The target is translation initiation factor IF-1 from Candidatus Nasuia deltocephalinicola.

Target sequence: MYNKSDIINKKKGLKTSEAKVIECLPGNIYKVLLKNNKNPITGYLSGNMVRNYIKLIKDDIVIVEFSLLDSNRCRIVFRK

Starting antibody Fv, with each chain numbered sequentially: VH: QVQLQESGPGLVKPSETLSLTCTVSGFPVNLGSLHWVRQAPGKGLEWLGVILDNGKKHYNTPFTSRLTISVDTSKNQFSLKLSSVTAADTAVYYCARDLFGSFDHWGQGTLVTVSS VL: EIVLTQSPDFQSVTPKEKVTITCRASQSVGDELHWYQQKPDQSPKLLIKHADDLQSGIPSRFSGSGSGTDFTLTINSLEAEDAATYYCQQAYELPVTFGQGTKLEIK

Structure prediction before any mutation:
Amino acid sequence: MYNKSDIINKKKGLKTSEAKVIECLPGNIYKVLLKNNKNPITGYLSGNMVRNYIKLIKDDIVIVEFSLLDSNRCRIVFRK
Amino acid sequence: QVQLQESGPGLVKPSETLSLTCTVSGFPVNLGSLHWVRQAPGKGLEWLGVILDNGKKHYNTPFTSRLTISVDTSKNQFSLKLSSVTAADTAVYYCARDLFGSFDHWGQGTLVTVSS
Amino acid sequence: EIVLTQSPDFQSVTPKEKVTITCRASQSVGDELHWYQQKPDQSPKLLIKHADDLQSGIPSRFSGSGSGTDFTLTINSLEAEDAATYYCQQAYELPVTFGQGTKLEIK
Repeated sequence: MYNKSDIINKKKGLKTSEAKVIECLPGNIYKVLLKNNKNPITGYLSGNMVRNYIKLIKDDIVIVEFSLLDSNRCRIVFRK
Repeated sequence: QVQLQESGPGLVKPSETLSLTCTVSGFPVNLGSLHWVRQAPGKGLEWLGVILDNGKKHYNTPFTSRLTISVDTSKNQFSLKLSSVTAADTAVYYCARDLFGSFDHWGQGTLVTVSS
Repeated sequence: EIVLTQSPDFQSVTPKEKVTITCRASQSVGDELHWYQQKPDQSPKLLIKHADDLQSGIPSRFSGSGSGTDFTLTINSLEAEDAATYYCQQAYELPVTFGQGTKLEIK
């Protein structure tokens, strides 16, 4: 997946990590950068965030959630 | 737009190899995480395994010695081989795509009967 | 392996009534709990993903809630077409597991 420390660095049983938005793309898609990784990955807003009209901007700090089943994508679940 | 369709023989003899193909349209097979799930008649859903978008495979523990999942990008297909089958392997077999751990697209399913 | 236990196994319900189906995980799965509907001789159909996220095209009478170990699927005003078997599923960790199913009938 990504860095093992990112996967292990979960809270309350969630496989999550902190990331920074570096680019906004059409369709509620974002490029995000994990703190210990130099390569951006593609982040998708959770359906809950989309329903609540959340829009992110560059440099926003977000919590992303990883699936063991998706190696190059993450789900954005919270904006700090 | 995304579609998955299973195909293969509906009848397989005991001890032989069950072989199925899932034909995928609407996305390239090497860019999705693709699963096989089965359901014995009157029973629940049983996950068999996955091939991830990076090519890594994971098989459910009871099947690790008998199951092979593979991909053919030129035909946009992925396949299942289950060796040494018994009557207990009689089931409807589904291929499915996941997005972030949920199965948002399923094939129609194909019944495979293991019988002499 | 994470075991998902659904309740009830079977329920017979009058149309227009509210239906509640529960799924309990043997350990926390966060919000990584998904719900499917399966009608006889059909493939499963995704209803709700990530505990509470209604899939596109699914009627709004369906909703989900919960986190951690305890999850609920609710049908607010049951319609005849909702007669089916319902499954919960997790992929928080491998192996992927499903609940045993809840068969829902219309009286």

All structures and binding changes described here are computed predictions, not measurements.

The first design pairs heavy p.Phe100Leu in CDR-H3 with light p.Gly30Ala in CDR-L1, and is predicted to improve binding greatly. Like the phenylalanine, the leucine rests against target Tyr44, Asp70, Arg73, Cys74 and Arg75, with a backbone hydrogen bond to Asp70. The alanine grazes target Lys11, where glycine had no lasting contact. Nearby, heavy Asp98 gains a backbone hydrogen bond to target Arg73, and heavy Leu99 settles against target Tyr44 and Arg73. A smaller hydrophobic side chain may let CDR-H3 sit closer, though this design cannot separate the swaps. Both carry forward in the current lead.

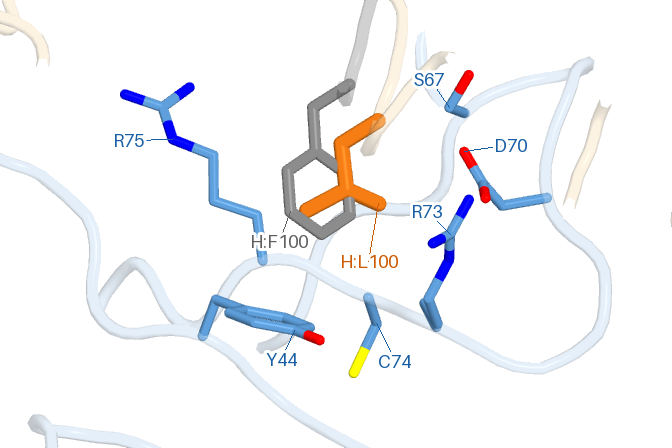
Heavy p.Phe100Leu beside target Tyr44, Asp70, Arg73 and Arg75, with the old side chain gray, the new one orange and target residues blue. Dashes in these pictures mark polar contacts in a single prediction; the discussion ignores those that don't recur across predictions.

Combining heavy p.Leu31Ser in CDR-H1 with light p.Ala30Gly leaves predicted binding about the same. Neither residue at heavy 31 engages the target steadily, and glycine gives up only the faint touch on target Lys11. This suggests that heavy Leu100 accounts for most of the earlier gain. The current lead stays.

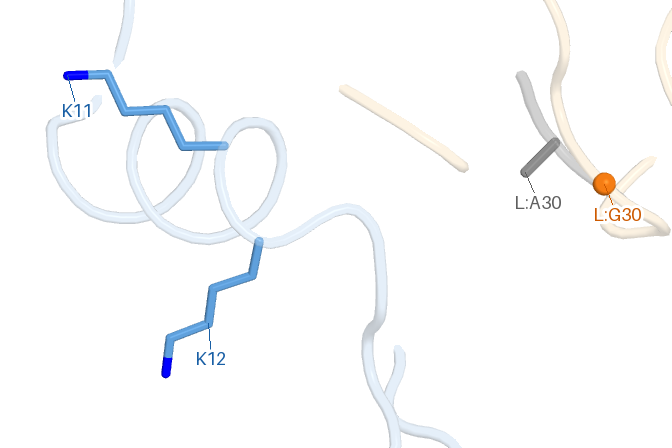
Light p.Ala30Gly near target Lys11 and Lys12.

Light p.Glu93Ile, in CDR-L3, is expected to reduce affinity sharply. The glutamate only brushes target Leu68, and the variant cannot be placed reliably on the target. So slight a contact does not explain the loss. Glutamate is retained.

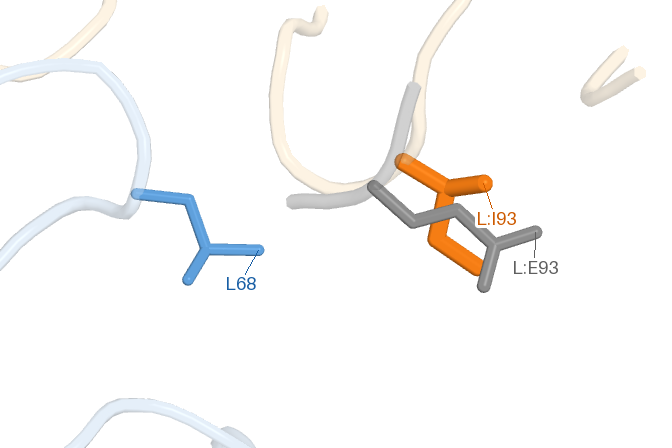
Light p.Glu93Ile beside target Leu68.

For light p.Ala30Arg with light p.Glu32Asp, both in CDR-L1, the predicted effect is neutral. Arginine trades the touch on target Lys11 for packing against target Leu14 and a salt bridge with target Glu65. The shorter aspartate withdraws from the like charge of Glu65, but also loses the glutamate's contact with Leu14. Gains and losses may cancel, or this edge may matter little. Neither swap is kept.

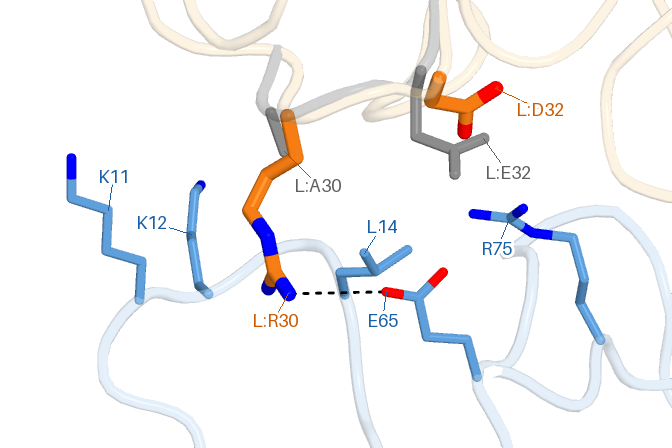
Light p.Ala30Arg and p.Glu32Asp near target Lys11, Leu14 and Glu65.

Heavy p.Ser33Phe, in CDR-H1, is predicted to weaken binding severely. Serine hydrogen-bonds to the backbone of target Leu69, whereas phenylalanine yields no dependable model of the complex. The ring cannot make that bond and probably crowds a spot suited to a small polar group. Serine stays.

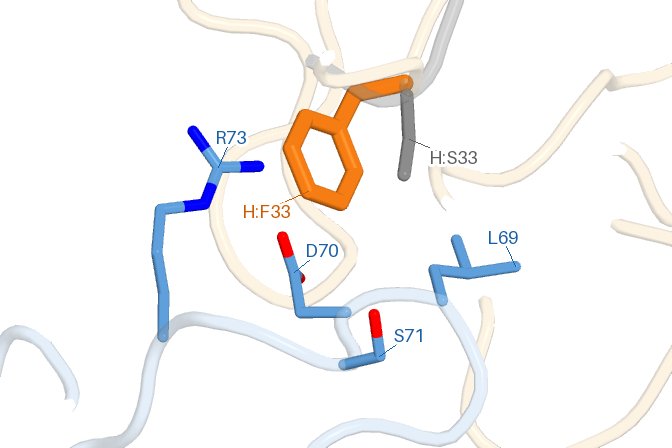
Heavy p.Ser33Phe laid onto the earlier design's pose, with target Leu69, Asp70, Ser71 and Arg73.

One residue away, heavy p.Gly32Tyr is expected to enhance affinity. Glycine had no stable contact, while tyrosine lies against target Arg73, and aromatic rings generally pair well with arginine's flat, charged end. Heavy Leu31 also gains backbone hydrogen bonds to target Asn72 and Arg73, and heavy Asp53 forms a salt bridge with that arginine. These gains apparently outweigh the losses: heavy His35 leaves target Leu69, heavy Leu100 leaves target Arg75, and heavy Asp98 loses its backbone bond to target Arg73. This design becomes the current lead.

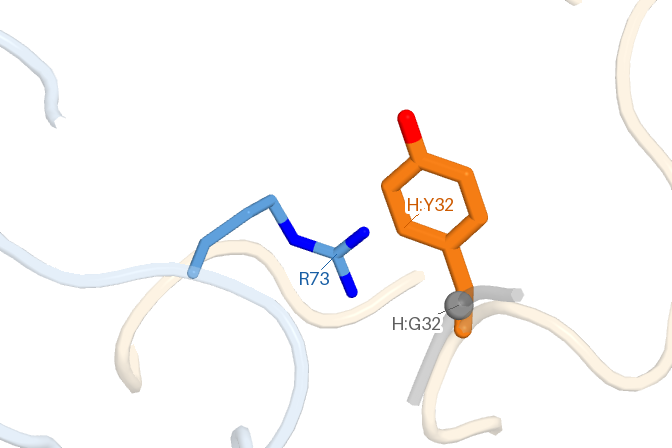
Heavy p.Gly32Tyr beside target Arg73.

The predicted effect of heavy p.Asp53Thr, in CDR-H2, is negative. Although close to the like charge of target Asp70, the aspartate packs against it, hydrogen-bonds to target Ser71 and Asn72, and pairs with target Arg73. Threonine merely skims Asn72, and heavy Leu31 loses its bond to that residue. The neutral, branched side chain seems unable to sustain this polar network, so the swap is dropped.

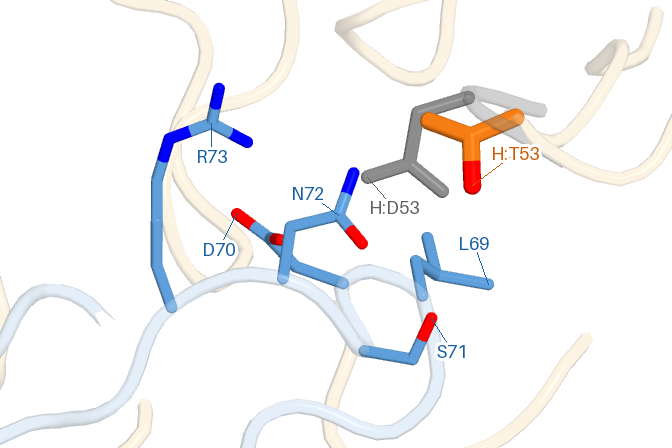
Heavy p.Asp53Thr with target Asp70, Ser71, Asn72 and Arg73.

On its own, light p.Ala30Gly makes no appreciable difference to expected affinity. In the current lead the alanine meets target Leu14, and glycine loses that contact. The methyl group thus appears dispensable, again pointing to heavy Leu100 for the first gain. The current lead keeps alanine.

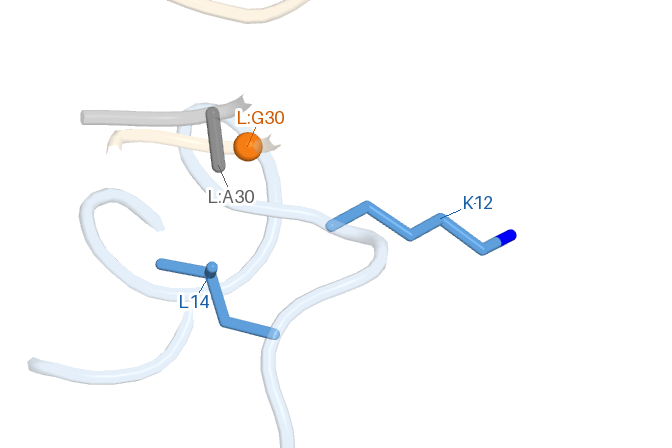
Light p.Ala30Gly near target Lys12 and Leu14.

Heavy p.Leu31Ser, also made alone, is predicted to leave binding essentially unchanged. The backbone hydrogen bond to target Arg73 survives, while that to target Asn72 goes. This position works through its main chain, which may explain its tolerance. Leucine remains.

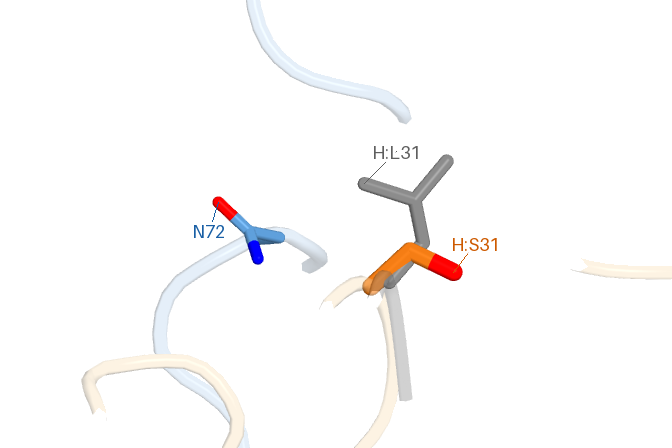
Heavy p.Leu31Ser beside target Asn72.

Light p.Glu93Tyr is predicted to impair binding. Tyrosine finds no steady partner in place of the glutamate's glancing contact with target Leu68. The penalty is smaller than with isoleucine, but both replacements remove a negative charge. Attraction to this lysine-rich target or an influence on loop shape might be involved, though the contacts establish neither. The swap is set aside.

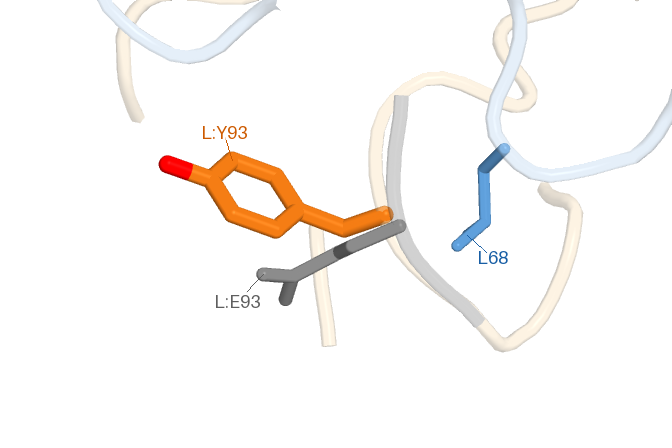
Light p.Glu93Tyr beside target Leu68.

With light p.Leu94Phe, next along CDR-L3, expected affinity holds level. Either side chain lies against target Leu68 and Leu69, and in the variant heavy His35 regains contact with Leu69. This hydrophobic patch seems to accept a ring without rewarding the extra bulk. The current lead is unchanged.

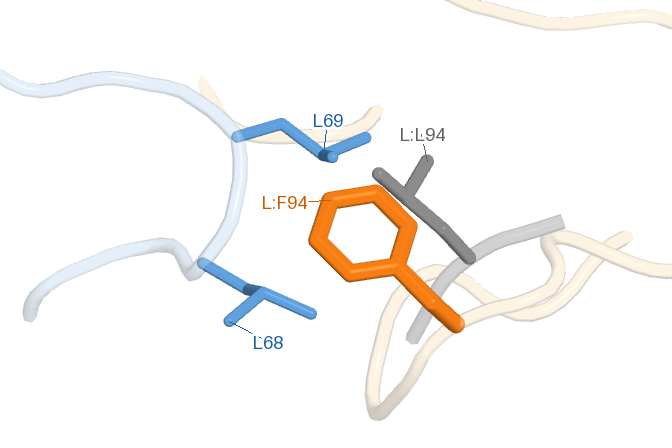
Light p.Leu94Phe with target Leu68 and Leu69.

A design carrying heavy p.Ser33Tyr and, in CDR-L2, light p.Asp53Ser is predicted to weaken binding greatly. The original residues hydrogen-bond to the target backbone, heavy Ser33 at Leu69 and light Asp53 at Gly47, and the variant has no trustworthy bound arrangement. The phenylalanine result makes a ring at heavy 33 the likely cause, but the light swap may contribute. Neither is carried forward.

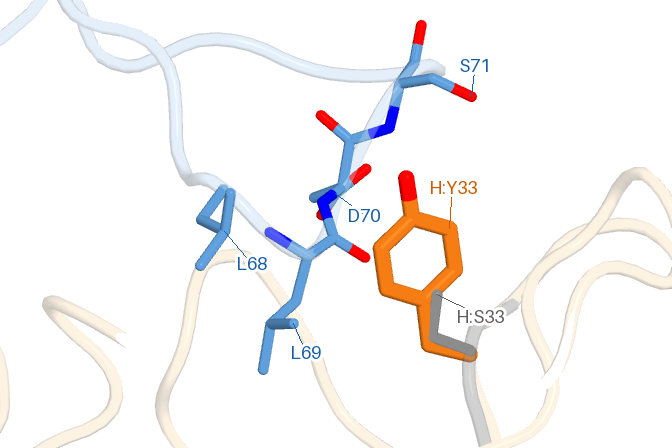
Heavy p.Ser33Tyr laid onto the earlier design's pose, with target Leu68, Leu69, Asp70 and Ser71.

Together, heavy p.Asp98Asn and heavy p.Leu100Ala in CDR-H3 are expected to reduce affinity. Asparagine removes a negative charge beside target Asp70 and hydrogen-bonds to that residue and to the backbone of target Leu69. Alanine keeps the backbone bond to Asp70 but surrenders the leucine's packing against target Tyr44, Ser67, Asp70, Arg73 and Cys74. Elsewhere, light Asp53 gains a salt bridge with target Arg51, and heavy Leu31 loses its bond to target Asn72. The lost packing plausibly outweighs the new polar contacts, although neither swap is isolated. Both are discarded.

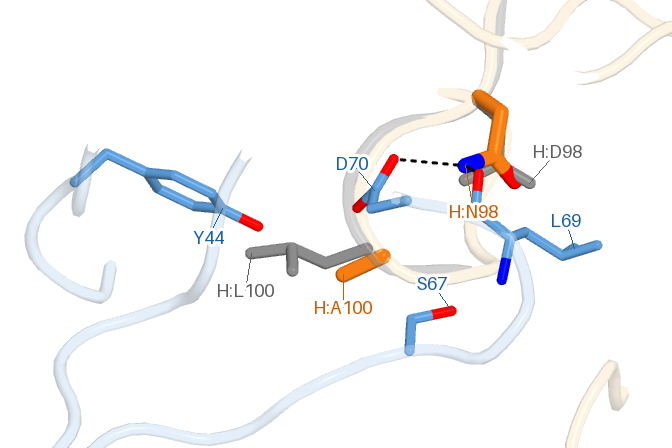
Heavy p.Leu100Ala and p.Asp98Asn near target Tyr44, Ser67, Leu69 and Asp70, with the old binder laid onto the new pose.

Heavy p.Asp98Ser is predicted to strengthen binding. Aspartate pressed against target Leu69 with its charge near target Asp70, whereas serine only brushes them. Packing appears between heavy His35 and target Leu69, heavy Asn54 and target Ser71, and heavy Leu100 and target Arg75, while heavy Leu31 and Asp53 lose their hydrogen bonds to target Asn72. Relief of charge repulsion probably helps, a benefit that the alanine at heavy 100 could have masked in the asparagine design. The serine joins the current lead.

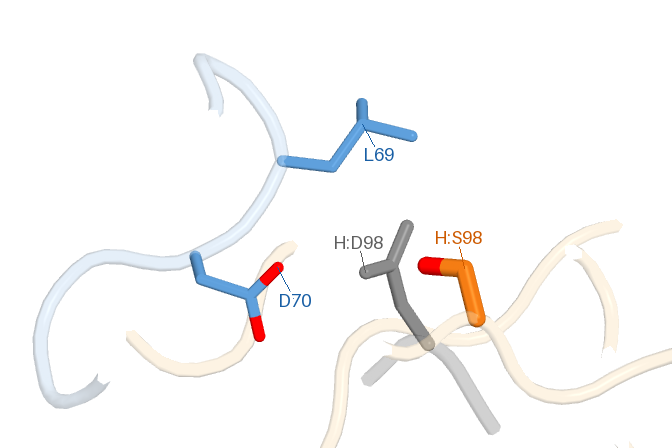
Heavy p.Asp98Ser beside target Leu69 and Asp70.

Light p.Asp52Asn, in CDR-L2, has a negligible predicted effect. The aspartate holds target Arg51 through a salt bridge and a backbone hydrogen bond, while asparagine makes only marginal contact with target Asn48 and Arg51. Neighboring light Asp53 picks up salt bridges with target Arg51 and Arg75, which may compensate. The swap is not adopted.

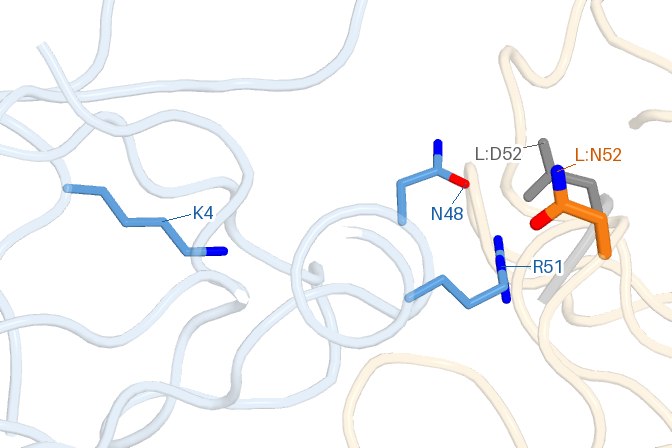
Light p.Asp52Asn near target Lys4, Asn48 and Arg51.

For heavy p.Gly101Thr in CDR-H3 with light p.His50Asp in CDR-L2, the predicted effect is strongly negative. The glycine sits just within reach of target Ser67, Leu69 and Asp70, and the histidine leans on target Arg75. The variant gives no reliable complex. Threonine may crowd the target loop, or aspartate may fail to replace the ring's packing, and this design cannot distinguish the two. Neither swap is kept.

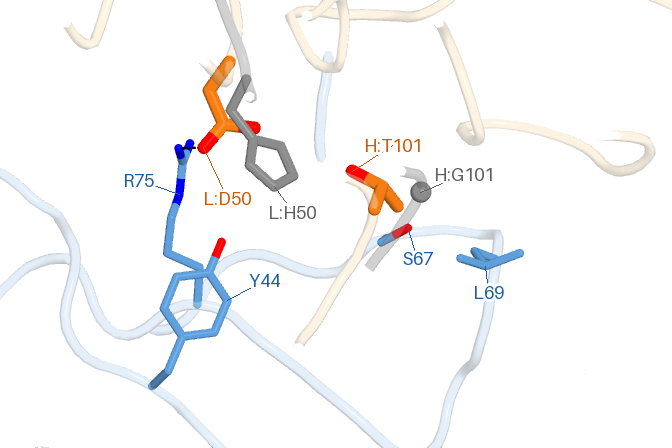
Light p.His50Asp and heavy p.Gly101Thr with target Tyr44, Ser67, Leu69 and Arg75.

The best design overall carries heavy p.Gly32Tyr, p.Asp98Ser and p.Phe100Leu with light p.Gly30Ala, and is predicted to bind far better than the starting antibody.

Final sequence: VH: QVQLQESGPGLVKPSETLSLTCTVSGFPVNLYSLHWVRQAPGKGLEWLGVILDNGKKHYNTPFTSRLTISVDTSKNQFSLKLSSVTAADTAVYYCARSLLGSFDHWGQGTLVTVSS VL: EIVLTQSPDFQSVTPKEKVTITCRASQSVADELHWYQQKPDQSPKLLIKHADDLQSGIPSRFSGSGSGTDFTLTINSLEAEDAATYYCQQAYELPVTFGQGTKLEIK

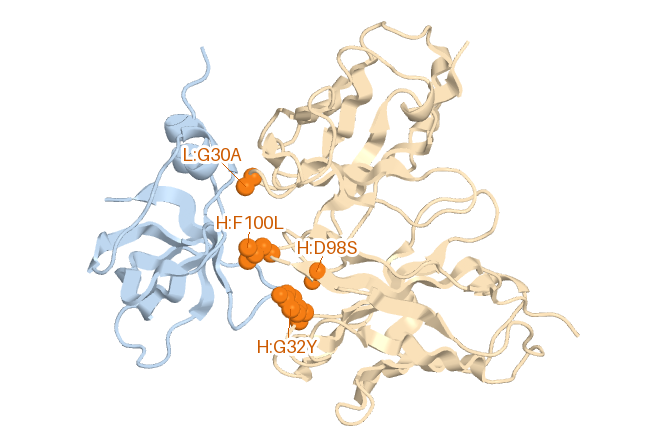
The whole final complex, with the target pale blue, the binder pale orange and side chains that differ from the start as orange spheres.

The predictions favor a binder whose heavy chain fits closely around the target stretch from Leu69 to Arg75 and reaches target Tyr44. Heavy 100 does best with a medium hydrophobic side chain such as leucine, heavy 32 with tyrosine against target Arg73, and heavy 98 with a small neutral residue beside target Asp70. Heavy Ser33 and Asp53 supply polar contacts worth preserving. On the light chain, Glu93 is preferred for reasons the contacts leave open, while positions 30, 52 and 94, like heavy 31, tolerate the swaps tried.

The predictions argue against rings at heavy 33, threonine at heavy 53, an acid at heavy 98 and bulky uncharged residues at light 93. On the weaker evidence of paired swaps, they also discourage trimming heavy 100 to alanine or replacing heavy Gly101 and light His50 together.